# Mutating a nanobody against an Rrf2 family transcriptional regulator

The starting design is a 115-residue nanobody that sits with all three CDR loops against a patch of helices and loops on its target, an Rrf2 family transcriptional regulator from the Bacteroidota/Chlorobiota group.

Target sequence: MFNKETEYALRGLVYIQMQNLKGFRPGIDEISREIEAPRFFTAKILQRLVRMGFLMSLKGKGGGFFFDKEKPDLTIKELIATTEGDKIITGCGFGLKNCTPDNPCPIHERYAPIRDAIEDLVTSETIKSLALNYTKENKSI

Starting design: QLQLVESGGGLVQAGGSMRLSCAASRNLRVFVVGWHRQAPGKQRELVAKIVFQRTDYADSVKGRFTISRDNTKNTVYLQMNSLKVEDTAVYYCAAIDLPDEKEYWGQGTQVTVSS

Computed backbone of the complex, before any changes:
Amino acid sequence: MFNKETEYALRGLVYIQMQNLKGFRPGIDEISREIEAPRFFTAKILQRLVRMGFLMSLKGKGGGFFFDKEKPDLTIKELIATTEGDKIITGCGFGLKNCTPDNPCPIHERYAPIRDAIEDLVTSETIKSLALNYTKENKSI
Amino acid sequence: QLQLVESGGGLVQAGGSMRLSCAASRNLRVFVVGWHRQAPGKQRELVAKIVFQRTDYADSVKGRFTISRDNTKNTVYLQMNSLKVEDTAVYYCAAIDLPDEKEYWGQGTQVTVSS
């Protein structure tokens, strides 16, 4: 469903949030090991999220990756929009030409409820809400 | 692909207020939109940016400037209060497409703050 960048970004951000809730700021090596992604890809994804303003980082002792507590929580929808755009949430899903709400293709009526349910899910969940659920249930990623 | 047009600049007395507008040719829902400024002889600097419901400001303008978005008008605003002579610059609207990181820039609008 989602591309590799979205998958790694989601897993990485949830892990960072879980560590931040415990008072820790993980570095790139720890994150890449935990999400089972190459260090280079992990660094590229996290630096992009920092550049876009969704994540903070500090170098040196006491540094690492963390969320700014003064900013709104990042929704899953917002993460998807950042890493791959919003076509999966707003599109036809099958790429059929001229499929619009005003000119629906043969499968539009059956697909639209599924797409709308996906949009509701990703709008209602945040990185923090996922991390809190893992922490409260004492689960590991 | 994306066109940005700034408006609202001009001459204003120190202590006054002014609102800049950045009108986009299409929806900005998947863009980082920022206001930058360049004073004569200075490097261009980011003043404020907005992405989704998140805003960031340069230290020099915190508490005085507010960035906001009206998605129904495809427009981003910069409300500038308590203006200082140091705020005199050409102000540029810029947008960065989130997925592909392509940058789009407006032509700029002059803001002049007189003492």
């Amino acid at each position: 469903m989602f591309n590799k960048e979205t998958e790694y970004a989601l897993r990485g951000l949830v892990y960072i949030q879980m560590q931040n809730l415990k008072g820790f700021r993980p570095g790139i090596d720890e994150i890449s090991r935990e999400i089972e992604a190459p260090r280079f890809f992990t660094a590229k994804i996290l630096q992009r999220l920092v550049r876009m303003g969704f994540l903070m980082s500090l170098k040196g002792k006491g540094g690492g990756f963390f969320f700014d507590k003064e900013k709104p929580d990042l929704t899953i929808k917002e993460l998807i929009a950042t890493t791959e755009g919003d076509k999966i949430i707003t599109g036809c899903g099958f790429g059929l030409k001229n499929c619009t709400p005003d000119n629906p293709c043969p499968i539009h009526e059956r697909y639209a409820p599924i797409r709308d349910a996906i949009e509701d899910l990703v709008t209602s969940e945040t990185i923090k809400s996922l991390a809190l659920n893992y922490t409260k249930e004492n689960k590991s990623i | 692909q994306l066109q940005l047009v700034e408006s609202g600049g001009g001459l204003v007395q120190a202590g006054g207020s002014m609102r800049l507008s950045c009108a986009a040719s299409r929806n900005l829902r998947v863009f980082v939109v920022g206001w930058h400024r360049q004073a004569p002889g200075k490097q261009r600097e980011l003043v404020a940016k907005i992405v989704f419901q998140r805003t960031d400001y340069a230290d020099s303008v915190k508490g005085r400037f507010t960035i906001s978005r009206d998605n129904t008008k495809n427009t981003v605003y910069l409300q500038m209060n308590s203006l200082k002579v140091e705020d005199t610059a050409v102000y540029y609207c810029a947008a960065i497409d989130l997925p592909d990181e392509k940058e789009y820039w407006g032509q700029g609008t002059q803001v002049t703050v007189s003492s």

Every structure and binding effect here is computed, not measured. Numbering runs sequentially along each chain and follows no antibody scheme.

In the binder's CDR2, V51, F52 and R54 gather around target F54, while T55 and D56 engage target K71, and K49 hydrogen-bonds to the backbone of target R51. In CDR3, L98, P99 and E101 meet target R48 and its surroundings. CDR1 adds a salt bridge from R29 to target D86.

Each step mutates the parent sequence, meaning the best design so far. Mutations always refer to the binder.

## Step 1: V51→M, F52→N, D56→Q

Problem: How would you characterise the impact of these mutations on the bound state?

Solution: The modelled bound state is greatly destabilised, so the parent stays. In the parent, V51 and F52 rest against target F54, F52 also reaches target E78 and A81, and D56 pairs with target K71. The variant cannot be placed reliably. Crowding, a lost ring and a lost charge could each contribute.

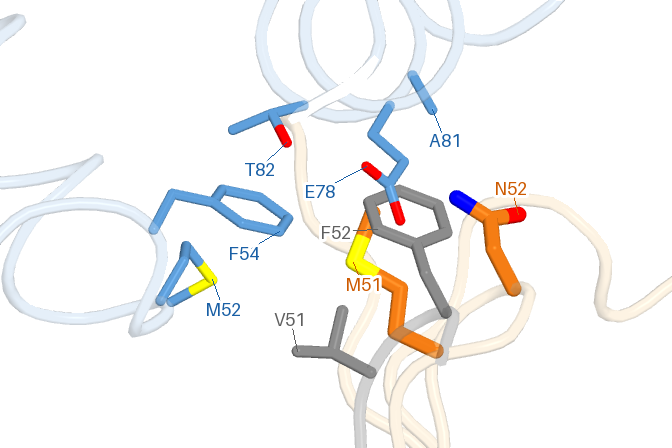
F52→N and V51→M near target M52, F54, E78 and A81, with old side chains gray, new ones orange and target residues blue. These views use one predicted model apiece and draw its polar contacts as dashes; the text counts only contacts that most of the models share.

## Step 2: R54→W, D100→W, E101→N

Problem: If this variant were made, would it lose grip on the target?

Solution: Yes, its predicted grip loosens sharply, and it is dropped. Binder R54 normally lies against target F54 and P72, hydrogen-bonding to the proline's backbone. D100 only grazes target R48, but E101 forms salt bridges with target R48 and R51. No convincing complex emerges for the variant, perhaps because it trades those bridges for bulk.

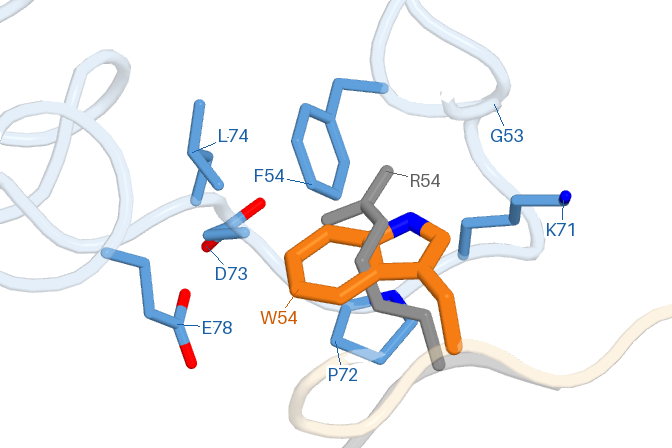
R54→W among target F54, K71, P72 and L74.

## Step 3: V51→N

Problem: How does V51→N change affinity for the target?

Solution: It lowers predicted affinity steeply, and valine is kept. Binder V51 presses on the ring of target F54, whereas the asparagine variant finds no dependable position. The two side chains are similar in size, so polarity is the likely problem: a buried amide gives up water and gets no good hydrogen-bond partner from a phenyl ring.

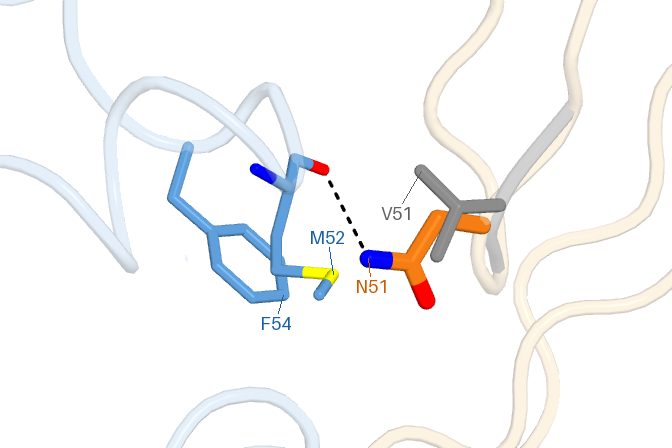
V51→N beside target M52 and F54.

## Step 4: R29→G, F31→Y, D100→T

Problem: Could these mutations cost the binder some of its grip?

Solution: No, the computed grip stays about as before, and the parent is retained. Glycine gives up the salt bridge to target D86, neither ring at position 31 touches the target steadily, and T100 skims target R48 as the aspartate does. Binder E101 also stops packing against that arginine. The bridge to D86 appears dispensable.

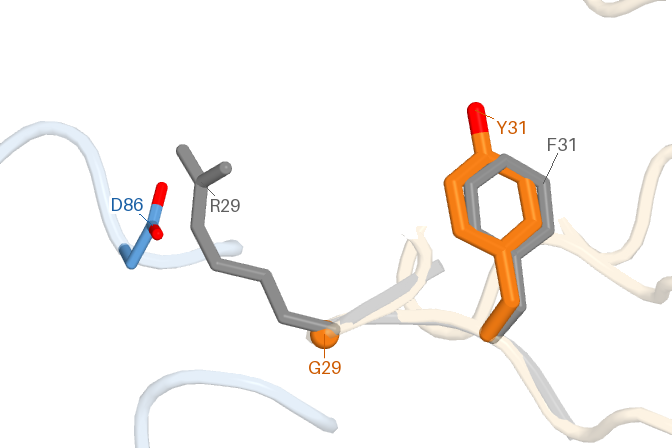
R29→G and F31→Y, with target D86.

## Step 5: V32→L, D100→T, K102→E

Problem: How does a binder with these mutations compare with the parent sequence?

Solution: It is predicted to outperform the parent by a wide margin, and all three mutations carry forward. Binder V32 hardly reaches target M52, while the longer leucine settles against it. T100 still only brushes target R48, position 102 makes no lasting contact either way, and binder E101 loses its salt bridge to R48. Better hydrophobic packing is a plausible cause, though this step isolates no single mutation.

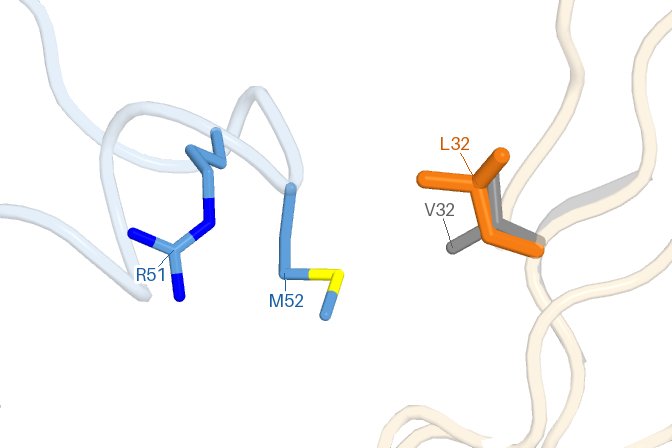
V32→L beside target R51 and M52.

## Step 6: F52→M, R54→N, L98→T

Problem: What do these mutations do to the bound state?

Solution: They strongly destabilise it in the model, and none is kept. In the parent, F52 and R54 flank target F54, and L98 nestles against target M52 and T82. The variant has no trustworthy placement. All three side chains shrink, which probably strips packing from CDR2 and CDR3 at once.

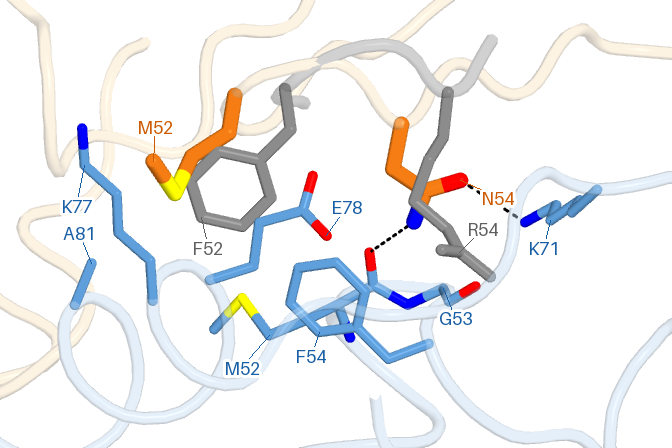
R54→N and F52→M near target F54, K71, E78 and A81.

## Step 7: L32→D, P99→H, E101→K

Problem: Would a variant with these mutations lose grip on the target?

Solution: Yes, its grip is expected to loosen greatly, so the parent stands. Binder L32 ordinarily contacts target M52, P99 meets target R48 and E84, and E101 pairs with target R51. The variant's contacts are too uncertain to read. Chemistry suggests two difficulties: a carboxylate against a methionine, and a lysine facing arginines.

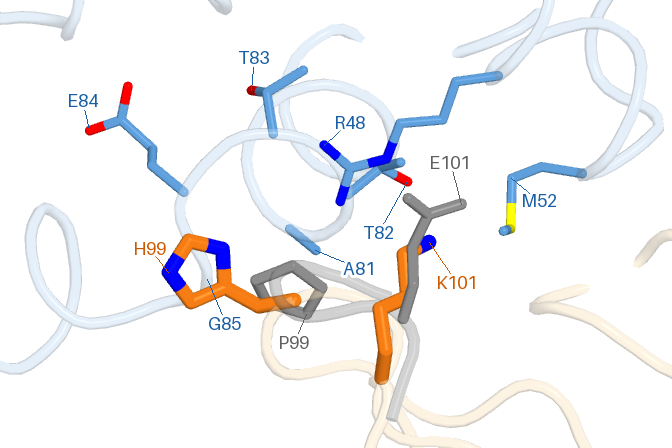
P99→H and E101→K near target R48, M52 and E84.

## Step 8: V30→E, F52→K, P99→H

Problem: How do these mutations change affinity?

Solution: They lower computed affinity severely and are discarded. In the parent, V30 lies against target D86, F52 against target F54, E78 and A81, and P99 against target E84. No clear binding arrangement survives. Glutamate may repel D86, lysine cannot supply a flat ring, and losing proline may make CDR3 floppier.

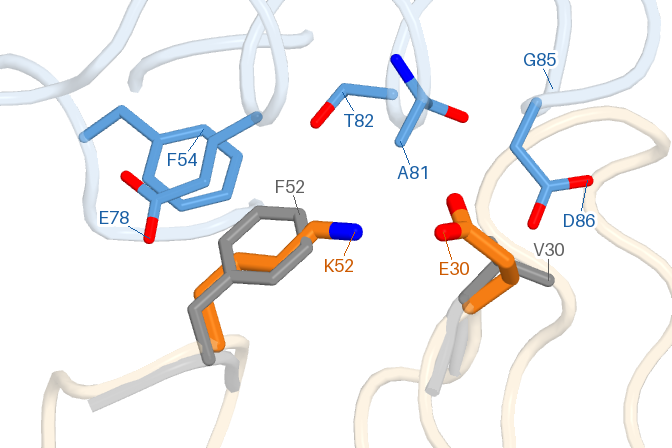
F52→K and V30→E near target F54, E78, A81 and D86, with the variant overlaid on the parent's pose.

## Step 9: R29→N, T55→D, L98→H

Problem: Could this combination cost the binder some grip?

Solution: Yes, the modelled grip becomes far looser, and the parent remains. There, R29 pairs with target D86, the T55 backbone bonds to target K71, and L98 sits against target M52 and T82. The variant cannot be positioned with confidence. A polar histidine may fit poorly in the leucine's place, although the aspartate could also be responsible.

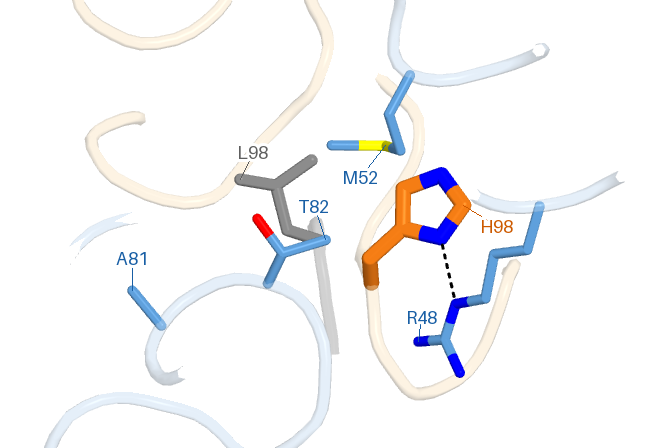
L98→H among target R48, M52, A81 and T82.

## Step 10: R54→M

Problem: How does R54→M measure up against the parent sequence?

Solution: It is predicted roughly to match the parent and is not adopted. Arginine touches target F54 and hydrogen-bonds to the backbone of target P72. Methionine loses that bond but spreads over target F54, K71, P72 and L74, while binder T55 loses its backbone bond to K71. Added packing seems to offset the lost hydrogen bonds.

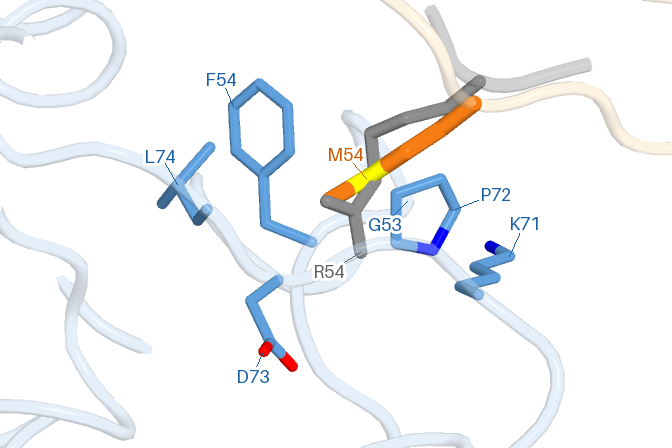
R54→M among target F54, K71, P72 and L74.

## Step 11: R29→N

Problem: How would you characterise the impact of R29→N alone on the bound state?

Solution: Its computed stability is essentially unaltered, so arginine stays. The salt bridge to target D86 gives way to a glancing contact. As in step 4, losing it costs little, perhaps because water competes well for both charges. This also points toward the other mutations as the trouble in step 9.

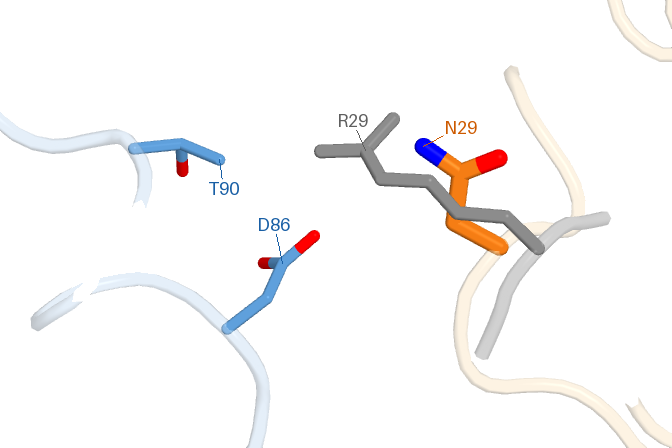
R29→N near target D86 and T90.

## Step 12: R54→F

Problem: If the R54→F variant were made, would it lose grip on the target?

Solution: No, its predicted grip tightens, and it becomes the parent sequence. Phenylalanine gives up arginine's bond to target P72 and covers target F54, K71, P72 and L74. Elsewhere, binder E101 regains its salt bridge to target R48 and leaves target M52.

Methionine reaches the same residues without a gain, so a rigid ring may fill the site better, or it may matter that binder T55 keeps its backbone bond here. Tryptophan comes with other mutations in step 2, leaving the value of a larger ring open.

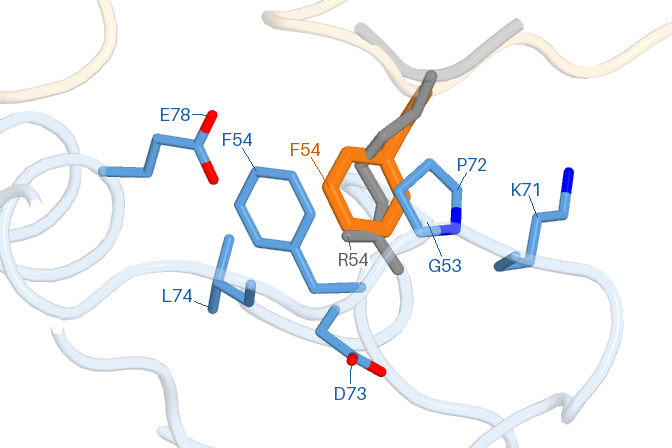
R54→F among target F54, K71, P72 and L74.

## Step 13: K49→E

Problem: How does K49→E change affinity for the target?

Solution: Predicted affinity falls drastically, and lysine is kept. Binder K49 donates a hydrogen bond to the backbone of target R51, and with glutamate no credible complex forms. A carboxylate cannot donate that bond and would probably repel the backbone oxygen, even though the nearby arginines make an acid look attractive.

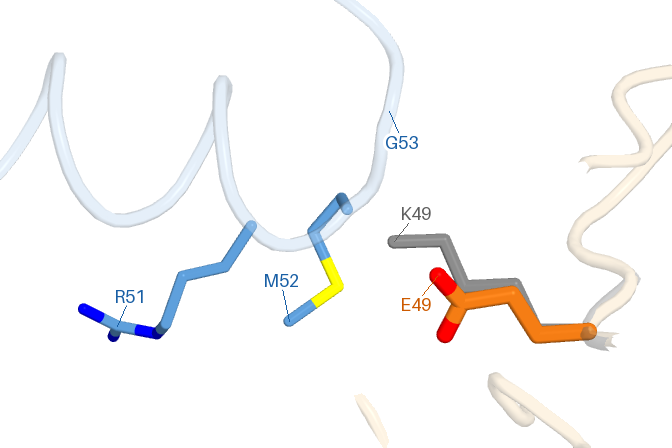
K49→E near target R51, M52 and G53, with the variant overlaid on the parent's pose.

## Step 14: L32→I

Problem: Could L32→I cost the binder some of its grip?

Solution: Yes, the modelled grip loosens, so leucine stays. Both isomers contact target M52, and the visible loss lies elsewhere, between binder P99 and target G85. The contacts do not fully explain the result. Isoleucine, like the original valine, branches close to the backbone, a shape that may suit this position less well.

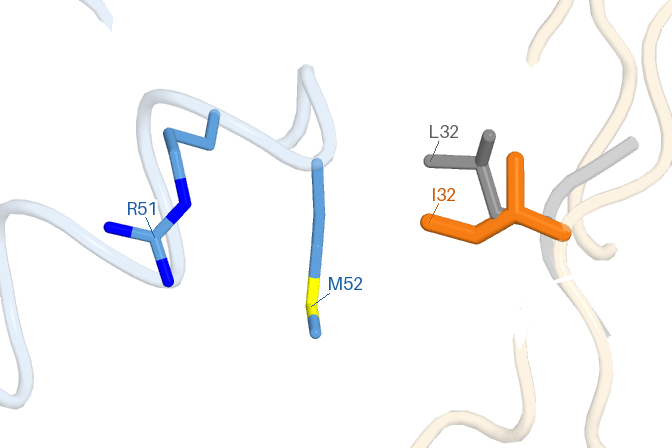
L32→I beside target R51 and M52.

## Step 15: K49→D, F54→Q, E101→W

Problem: How does this variant compare with the parent sequence?

Solution: It is predicted to underperform badly and is set aside. The binder sits differently, giving up the K49 bond to target R51, the ring packing at position 54 and the E101 salt bridges. D49 now pairs with target K44, Q54 has no stable partner, and W101 lies against target K4, Y8, P38 and F41. These contacts belong to another surface and evidently do not repay the losses.

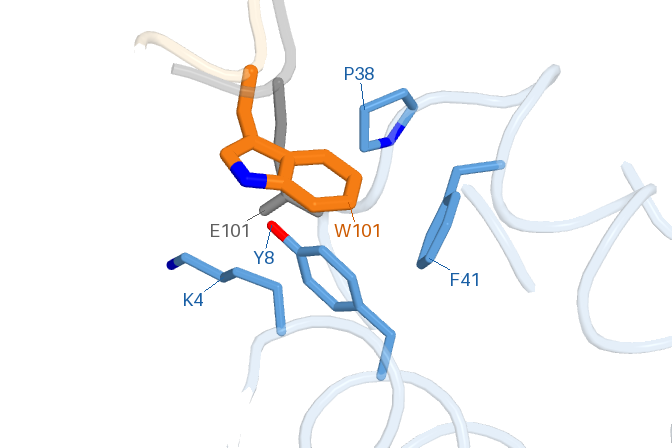
E101→W near target K4, Y8, P38 and F41, with the parent overlaid on the variant's pose.

## Step 16: L32→V, K49→W, P99→H

Problem: What impact do these mutations have on the bound state?

Solution: The computed bound state is heavily destabilised, and the parent is retained. The binder again shifts. Position 32 moves from target M52 to I118, and position 49 from target R51 to A117 and I118. Where proline rests on target E84 and G85, H99 hydrogen-bonds to E84 and touches target F2 and N3. Step 13 makes the loss of lysine a reasonable suspect, but the effects cannot be separated.

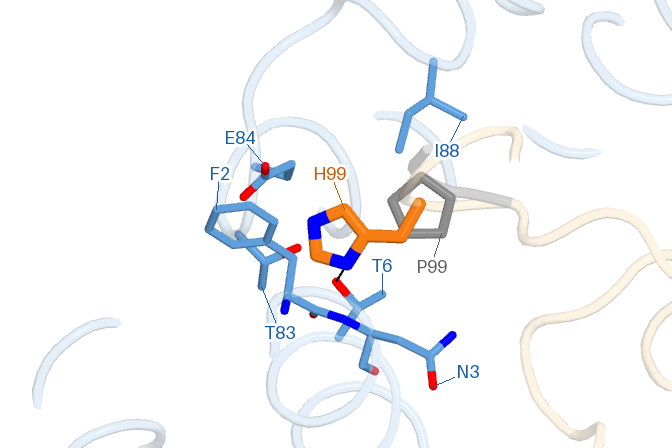
P99→H near target F2, N3 and E84, with the parent overlaid on the variant's pose.

## The resulting design

The best design overall comes from step 12 and carries V32→L, R54→F, D100→T and K102→E. It is predicted to bind far better than the start, with moderate confidence in the modelled interface.

Final sequence: QLQLVESGGGLVQAGGSMRLSCAASRNLRVFLVGWHRQAPGKQRELVAKIVFQFTDYADSVKGRFTISRDNTKNTVYLQMNSLKVEDTAVYYCAAIDLPTEEEYWGQGTQVTVSS

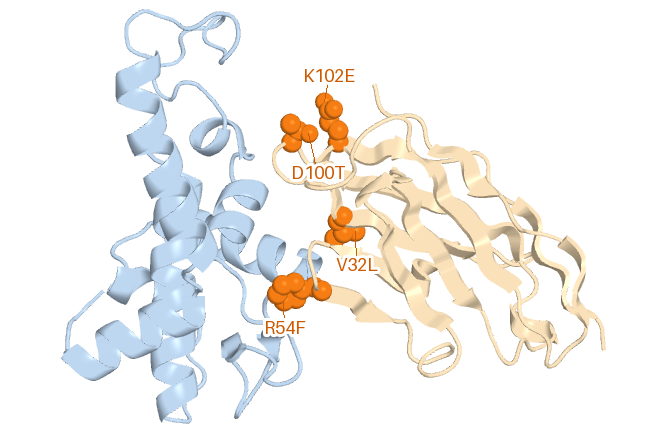
The whole final complex, with the target pale blue, the binder pale orange and side chains that differ from the start as orange spheres.

## What this target wants from a binder

The predictions favour hydrophobic cover over target F54 and M52. Binder V51, F52 and F54 surround the first, with phenylalanine at position 54 preferred to arginine or methionine. Binder L32 and L98 cover the second, with leucine at position 32 preferred to isoleucine.

Around that core, they favour a hydrogen-bond donor, lysine, at binder position 49. The best model also keeps acidic D56 facing target K71, acidic E101 facing target R48 and R51, and P99 against target E84 and G85. Support for these three, and for binder F52 and L98, is weaker because they change only in combinations. Binder R29 appears to matter little.

The predictions argue against a polar side chain at binder position 51 and an acid at 49. They also disfavour combinations that put polar or charged groups into the hydrophobic patches, or that remove the acids facing the target's basic residues.